# A nanobody against dihydroneopterin aldolase

Target, dihydroneopterin aldolase from a Marinimicrobia bacterium: MYKFLIKEIKIFGYHGVYQEEIKNGQNFYITISYKNILNKKSTIKLENTIDYSEVVKIVSKRFNFRRYNLMENLSKDIHSDIKNNFNVKDLSVEIKKHNPAVGNDVKYISTIYNG

Starting nanobody, numbered sequentially along the chain: QVQLQESGGGLVQTGGSLRLSCKASGRTESVVVMAWSRQAPGKQREFVASINVFLGKTYYSGSVKGRFTVSRDNAKETVYLQMNDLKPEDSAVYYCAAARRNSGITDLENYNYWGRGTQVTVSS

Predicted starting complex, target first:
Amino acid sequence: MYKFLIKEIKIFGYHGVYQEEIKNGQNFYITISYKNILNKKSTIKLENTIDYSEVVKIVSKRFNFRRYNLMENLSKDIHSDIKNNFNVKDLSVEIKKHNPAVGNDVKYISTIYNG
Amino acid sequence: QVQLQESGGGLVQTGGSLRLSCKASGRTESVVVMAWSRQAPGKQREFVASINVFLGKTYYSGSVKGRFTVSRDNAKETVYLQMNDLKPEDSAVYYCAAARRNSGITDLENYNYWGRGTQVTVSS
Repeated sequence: MYKFLIKEIKIFGYHGVYQEEIKNGQNFYITISYKNILNKKSTIKLENTIDYSEVVKIVSKRFNFRRYNLMENLSKDIHSDIKNNFNVKDLSVEIKKHNPAVGNDVKYISTIYNG
Repeated sequence: QVQLQESGGGLVQTGGSLRLSCKASGRTESVVVMAWSRQAPGKQREFVASINVFLGKTYYSGSVKGRFTVSRDNAKETVYLQMNDLKPEDSAVYYCAAARRNSGITDLENYNYWGRGTQVTVSS
């Protein structure tokens, strides 16, 4: 069983509850990890693997569908979209934003949803 | 709760073209696949074509492949079926359907929402 990681898909958006986030926007960094489910033959073939570009498309489509106030809800919806499109185990969705409008001492805030 | 409304059906001559539309409304964010099926009088409803709303991937039954094209306008929540080189055997009521999962897309029982249908009649 292989574990897969798509690290820090960069998408600009206006998610968040603070006025600066809503008005000005910011880059978000989405990290996806999962384990594949191999058939009993255990042979890895291209047609039996999830295309990483397809996962990125699903993430981007949900991210751009509407504005979310809370990263918890956005991450949960992204997780659901991936689960409904692919048969995967241990799916994790992390949404990170840098320099959040919460203080000078915080480099980033991440929300991680594992299902 | 997703509502589907088909339009664009009608009468057309053999070899002609027709474009069907299916507009989705309601809680459409749960929809993963949109599809077309058809049913001729006295026949079983059969799968025609589908499109994944996230990936844009399409699938066609063998009887329509190369003649029909399914596409989607994300902004309008609308799926189209462009039907070219129409034949009398294409005459049927065409139904729009939507599913919440990308699994078993040619199995019509996996579709959660259905439209009322639009009649397509191809004359010889």

All structures and outcomes here were computed, and none was checked by experiment.

## CDR1 and CDR2

The first design made p.Val32Leu in CDR1, where valine grazed target Asn84 and Asn85. The change was likely a major setback. No reliable binding pose emerged, perhaps because the longer side chain crowded neighboring loops.

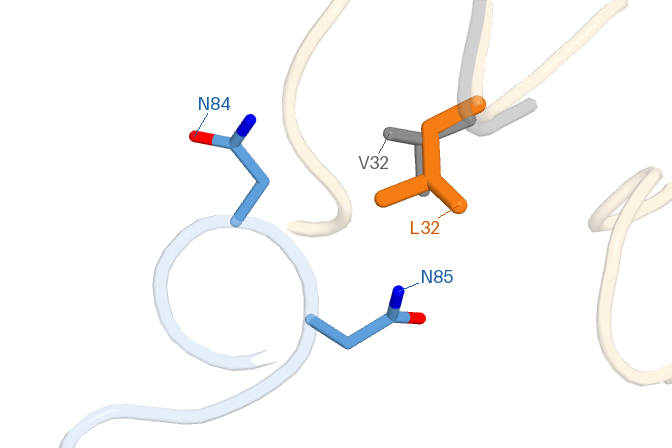
The p.Val32Leu change near target Asn84 and Asn85, with the old side chain gray, the new one orange and target residues blue. Each close-up shows one of several predicted models, with close polar atoms joined by dashes; the text goes by what most predictions agree on, which may be fewer bonds.

Logged p.Asn52Asp, at a CDR2 asparagine that hydrogen-bonded to target Asn85. Predicted affinity: much worse. The nanobody could not be placed with confidence. Aspartate keeps the shape but adds a charge and cannot donate a hydrogen bond, either of which may have mattered.

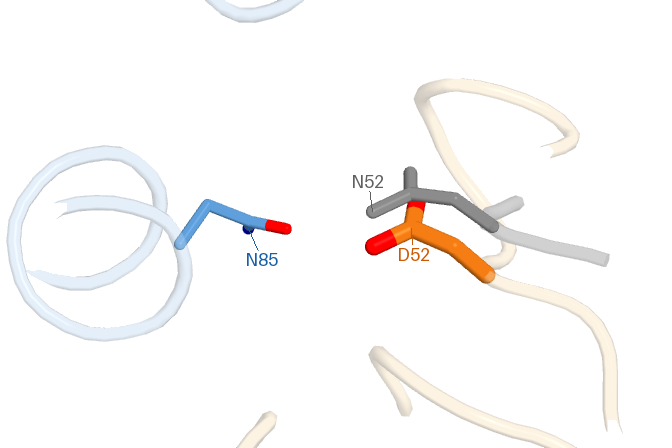
The p.Asn52Asp change beside target Asn85.

Next came p.Glu29Phe with p.Val53Thr. Binder Glu29 lay against target Phe65 and made a backbone hydrogen bond with Arg62, while binder Val53 made one with target Lys61. Following these changes, modelled binding was about the same, and the template stayed. Phe29 only brushed Arg62, and Thr53 kept its bond, plausibly because backbone bonds need no particular side chain.

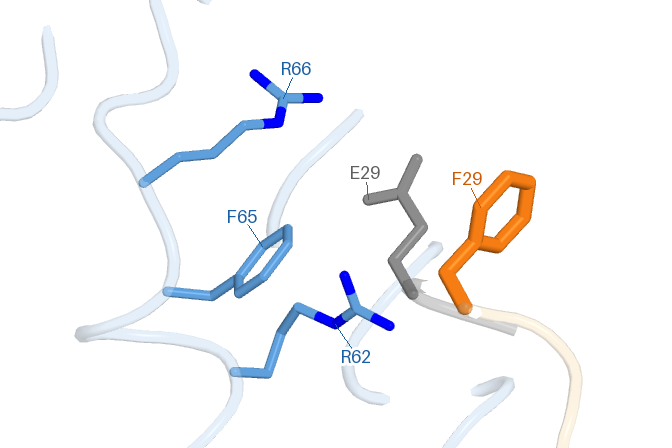
The p.Glu29Phe change near target Arg62, Phe65 and Arg66.

Another design paired p.Val32Leu, again beside target Asn84 and Asn85, with p.Phe54Arg, whose original ring rested on target Ile58, Lys61 and Asp81. The pair was likely a large setback. The pose was uncertain, but Leu32 alone had done as much, so the arginine could not be judged.

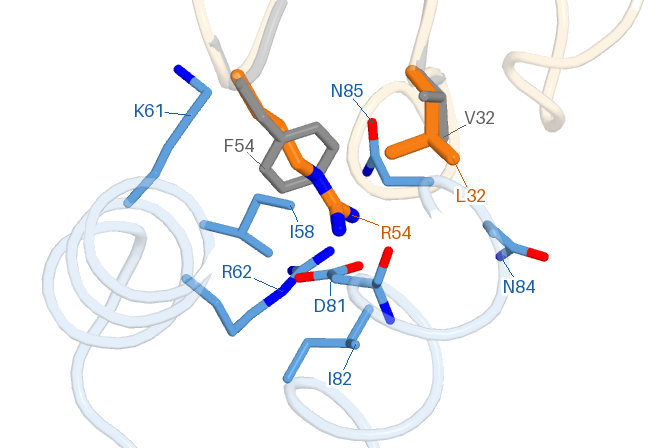
The p.Phe54Arg and p.Val32Leu changes, overlaid on the earlier pose, near target Ile58, Lys61, Asp81 and Asn85.

## CDR3 and the target's asparagines

Logged p.Phe54Trp, at that same ring, with p.Arg101Lys, at a CDR3 arginine that hydrogen-bonded to target Asn84. Predicted affinity: maintained, with the template unchanged. Trp54 kept target Lys61 and Asp81 but lost Ile58, and Lys101 hardly reached Asn84. Binder Leu55 traded target Lys57 for Phe86, and binder Glu29 lost its contacts. Both substitutions preserved side-chain character, which may explain the tolerance.

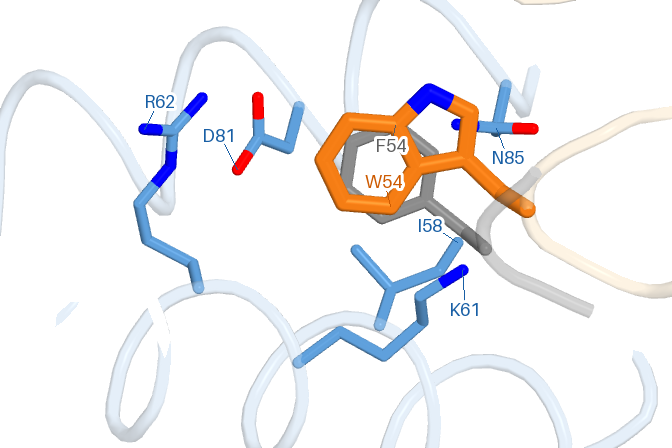
The p.Phe54Trp change among target Ile58, Lys61 and Asp81.

The p.Asn102Tyr change replaced a residue that lay against target Asn85, hydrogen-bonded to its backbone and paired backbone to backbone with Asn84. Afterward, modelled binding was essentially unchanged, and the template stood. Tyrosine kept the packing and backbone pairing, though the bond to Asn85 disappeared, as did binder Arg101's bond to Asn84. The retained contacts seemed sufficient.

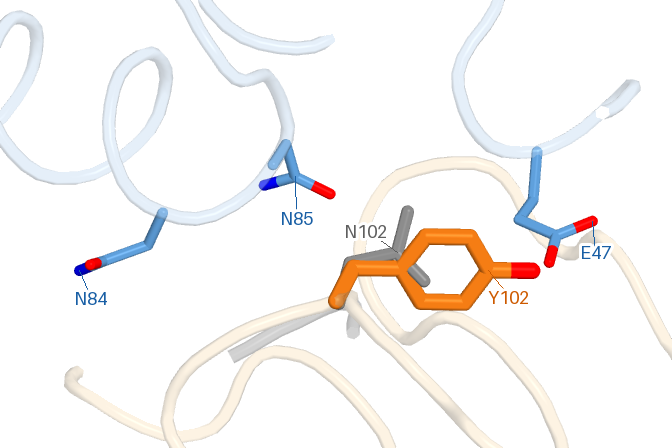
The p.Asn102Tyr change beside target Asn84 and Asn85.

One position along, p.Ser103Phe replaced a serine with no lasting target contact. It was likely an improvement and became the template. The ring settled against target Asn85, Phe86 and Asn87, while binder Arg101 went from hydrogen bonding with Asn84 to resting against it. Covering unused surface where a target helix gives way to a loop probably supplied the gain.

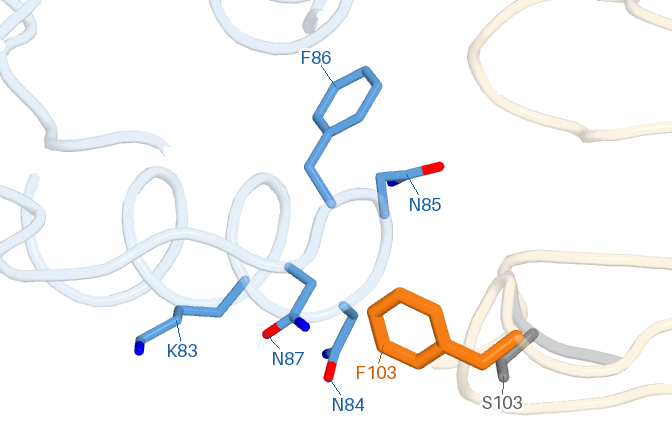
The p.Ser103Phe change beside target Asn85, Phe86 and Asn87.

## CDR2 and the target's helices

Logged p.Leu55Ser, at a leucine nestled against target Glu54, Lys57 and Ile58. Predicted affinity: sharply worsened. No dependable pose was found. Small, polar serine presumably could not cover Ile58 and the carbon stretches of its charged neighbors.

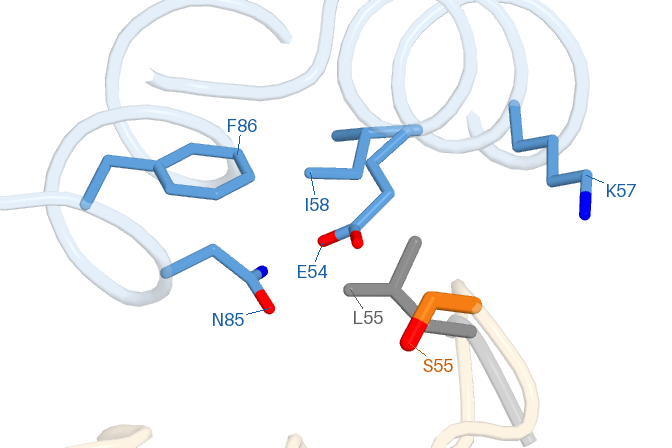
The p.Leu55Ser change near target Glu54, Lys57 and Ile58.

The next design combined p.Glu29Asp, at the contact with target Arg62 and Phe65, and p.Asn52Arg, at the bond to target Asn85. The complex then showed greatly impaired binding in the prediction. Asp29 formed a salt bridge with Arg62 and kept Phe65, Arg52 bonded to Asn85's side chain and backbone, and binder Val32 also met Asn85. However, binder Val53 lost its bond to target Lys61, and binder Phe54 left Ile58 and Asp81. The long arginine may have displaced CDR2, though neither change was isolated.

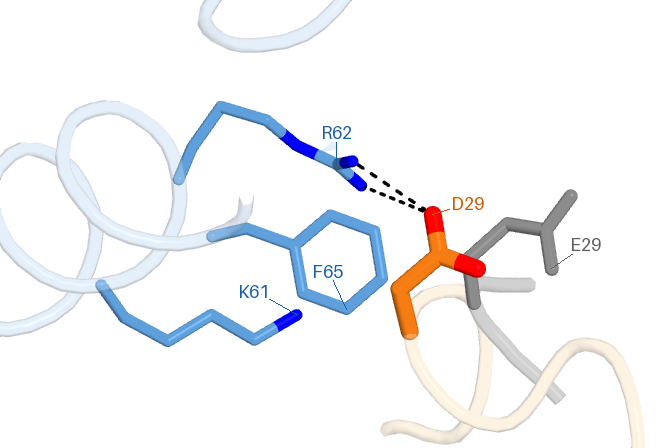
The p.Glu29Asp change near target Lys61, Arg62 and Phe65.

On its own, p.Asn52Phe replaced the hydrogen-bonding partner of target Asn85. It was likely a severe setback, leaving the pose unresolved. Together with the aspartate and arginine designs, this suggested a need for a small, neutral, polar side chain.

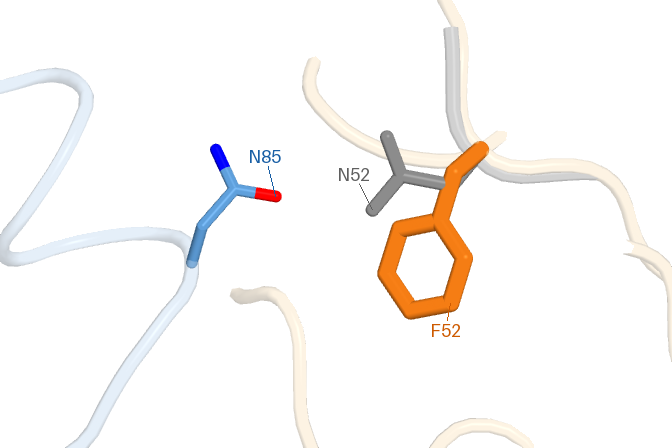
The p.Asn52Phe change, overlaid on the earlier pose, beside target Asn85.

Logged p.Phe54Ala with p.Leu55Tyr, at two residues that shared target Ile58 and together spanned Glu54, Lys57, Lys61 and Asp81. Predicted affinity: far worse. No convincing complex formed. Alanine may have left a gap, or tyrosine may have been too bulky.

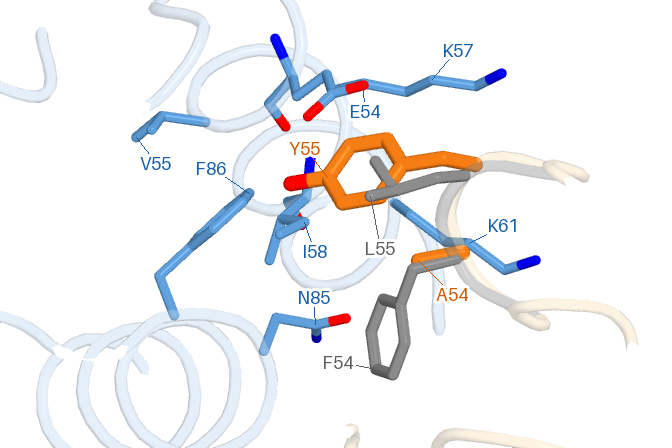
The p.Leu55Tyr and p.Phe54Ala changes, overlaid on the earlier pose, near target Glu54, Lys57, Ile58 and Lys61.

Then came p.Lys57Ser with p.Phe103Tyr. Binder Lys57 formed a salt bridge with target Glu54, and binder Phe103 covered target Asn85, Phe86 and Asn87. Following these changes, modelled binding was badly impaired and the pose uncertain. Serine cannot form that bridge, a plausible cause, but tyrosine's added hydroxyl could also have contributed.

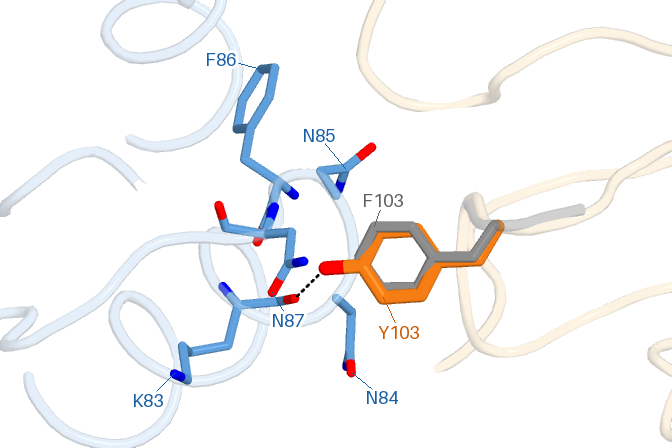
The p.Phe103Tyr change near target Asn85, Phe86 and Asn87.

The p.Leu55Trp change enlarged the side chain facing target Glu54, Lys57 and Ile58. It was likely a major setback. Tryptophan hydrogen-bonded to Glu54 and touched Glu54, Ile58, Asn85 and Phe86, while binder Phe54 also reached Asn85. Yet Trp55 no longer rested on target Lys57, and binder Lys57 lost its salt bridge. A wider footprint apparently could not replace leucine's fit.

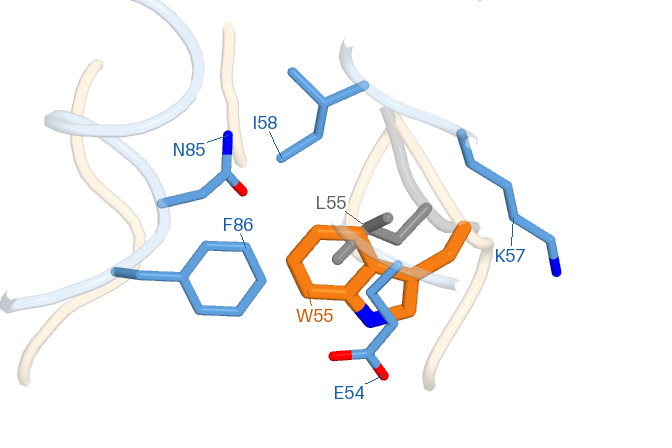
The p.Leu55Trp change among target Glu54, Ile58, Asn85 and Phe86.

## The rim and center of the interface

Logged p.Ser30Asn in CDR1 with p.Asp107Arg in CDR3, where neither original residue held a steady target contact. Predicted affinity: improved, making this the template. Asn30 skimmed target Arg62, Arg107 made no lasting contact, and binder Phe103 reached target Asn84. These small differences did not explain the gain or show which change caused it.

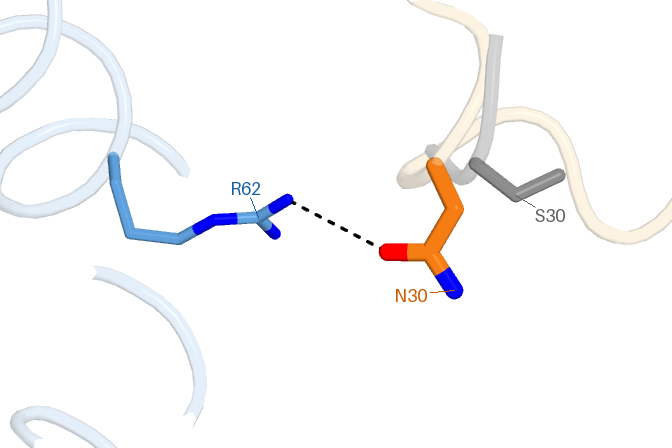
The p.Ser30Asn change near target Arg62.

Another design joined p.Glu29Ser, at the contact with target Arg62 and Phe65, to p.Phe54Met, at the ring on target Ile58, Lys61 and Asp81. The complex then showed improved binding in the prediction, and both changes entered the template. Ser29 let go of the target, while Met54 kept the ring's partners and added Arg62. Binder Leu55 gained a backbone hydrogen bond with target Lys57, although binder Val53 lost its bond to Lys61 and binder Arg101 left Asn84. Framework Arg72 no longer sat near the like-charged target Lys61. Flexible methionine may have allowed a better fit with less repulsion, but credit belonged to the pair.

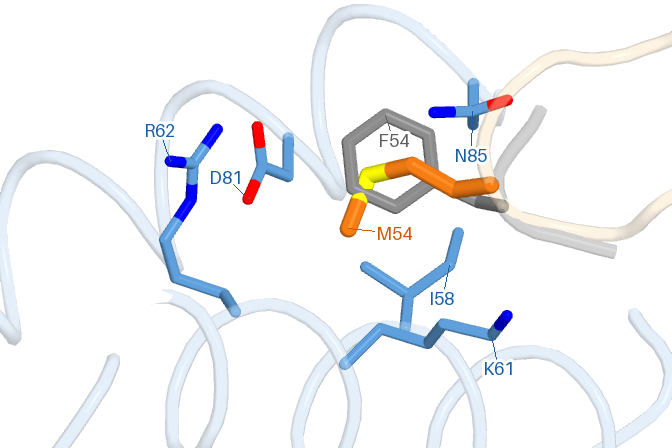
The p.Phe54Met change among target Ile58, Lys61, Arg62 and Asp81.

Next, p.Leu55Glu and p.Phe103Gln replaced the leucine on target Glu54, Lys57 and Ile58 and the ring now on target Phe86 and Asn87. Together they were likely a large setback. No credible pose remained. Both swapped hydrophobic side chains for polar ones, and Glu55 may also have repelled target Glu54.

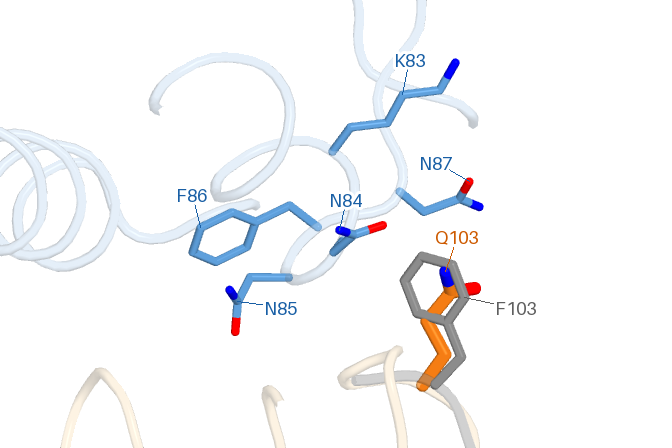
The p.Phe103Gln change, overlaid on the earlier pose, near target Asn85, Phe86 and Asn87.

Logged p.Met54Arg with p.Leu55Ile, at the neighbors covering target Glu54, Lys57, Ile58, Lys61, Arg62 and Asp81. Predicted affinity: much worse. The nanobody's placement was unreliable. Arginine may have been repelled by Lys61 and Arg62, or isoleucine's branching may have spoiled the fit.

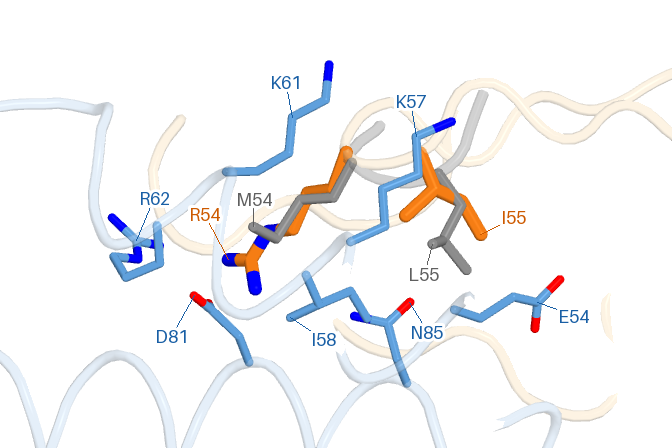
The p.Met54Arg and p.Leu55Ile changes, overlaid on the earlier pose, near target Lys57, Ile58, Lys61 and Arg62.

## What the target wants from a binder

The best design carried p.Glu29Ser, p.Ser30Asn, p.Phe54Met, p.Ser103Phe and p.Asp107Arg. Its predicted binding was far better than the start's, with moderate confidence in the interface.

Its sequence: QVQLQESGGGLVQTGGSLRLSCKASGRTSNVVVMAWSRQAPGKQREFVASINVMLGKTYYSGSVKGRFTVSRDNAKETVYLQMNDLKPEDSAVYYCAAARRNFGITRLENYNYWGRGTQVTVSS

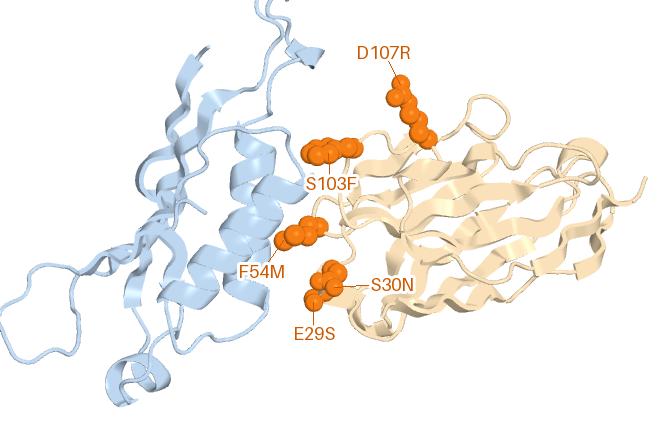
The final complex, with the target pale blue, the binder pale orange and side chains that differ from the start as orange spheres.

The predictions favored an interface carried by CDR2 and CDR3. In CDR2, they favored a small, neutral amide at 52 to bond with target Asn85, a sizable hydrophobic residue such as methionine at 54, leucine at 55 over target Ile58, and probably a positive charge at 57 facing target Glu54. In CDR3, position 102 paired its backbone with target Asn84 as either asparagine or tyrosine, and phenylalanine at 103 usefully covered target Phe86 and Asn87. The contacts of binder positions 29 and 101 appeared dispensable.

The predictions argued against leucine at 32, charge or bulk at 52, and serine or tryptophan at 55. Arginine or alanine at 54, other replacements at 55, serine at 57, and tyrosine or glutamine at 103 fared poorly only in paired changes, so those warnings were less certain. Extra contacts did not compensate when CDR2 lost its original fit.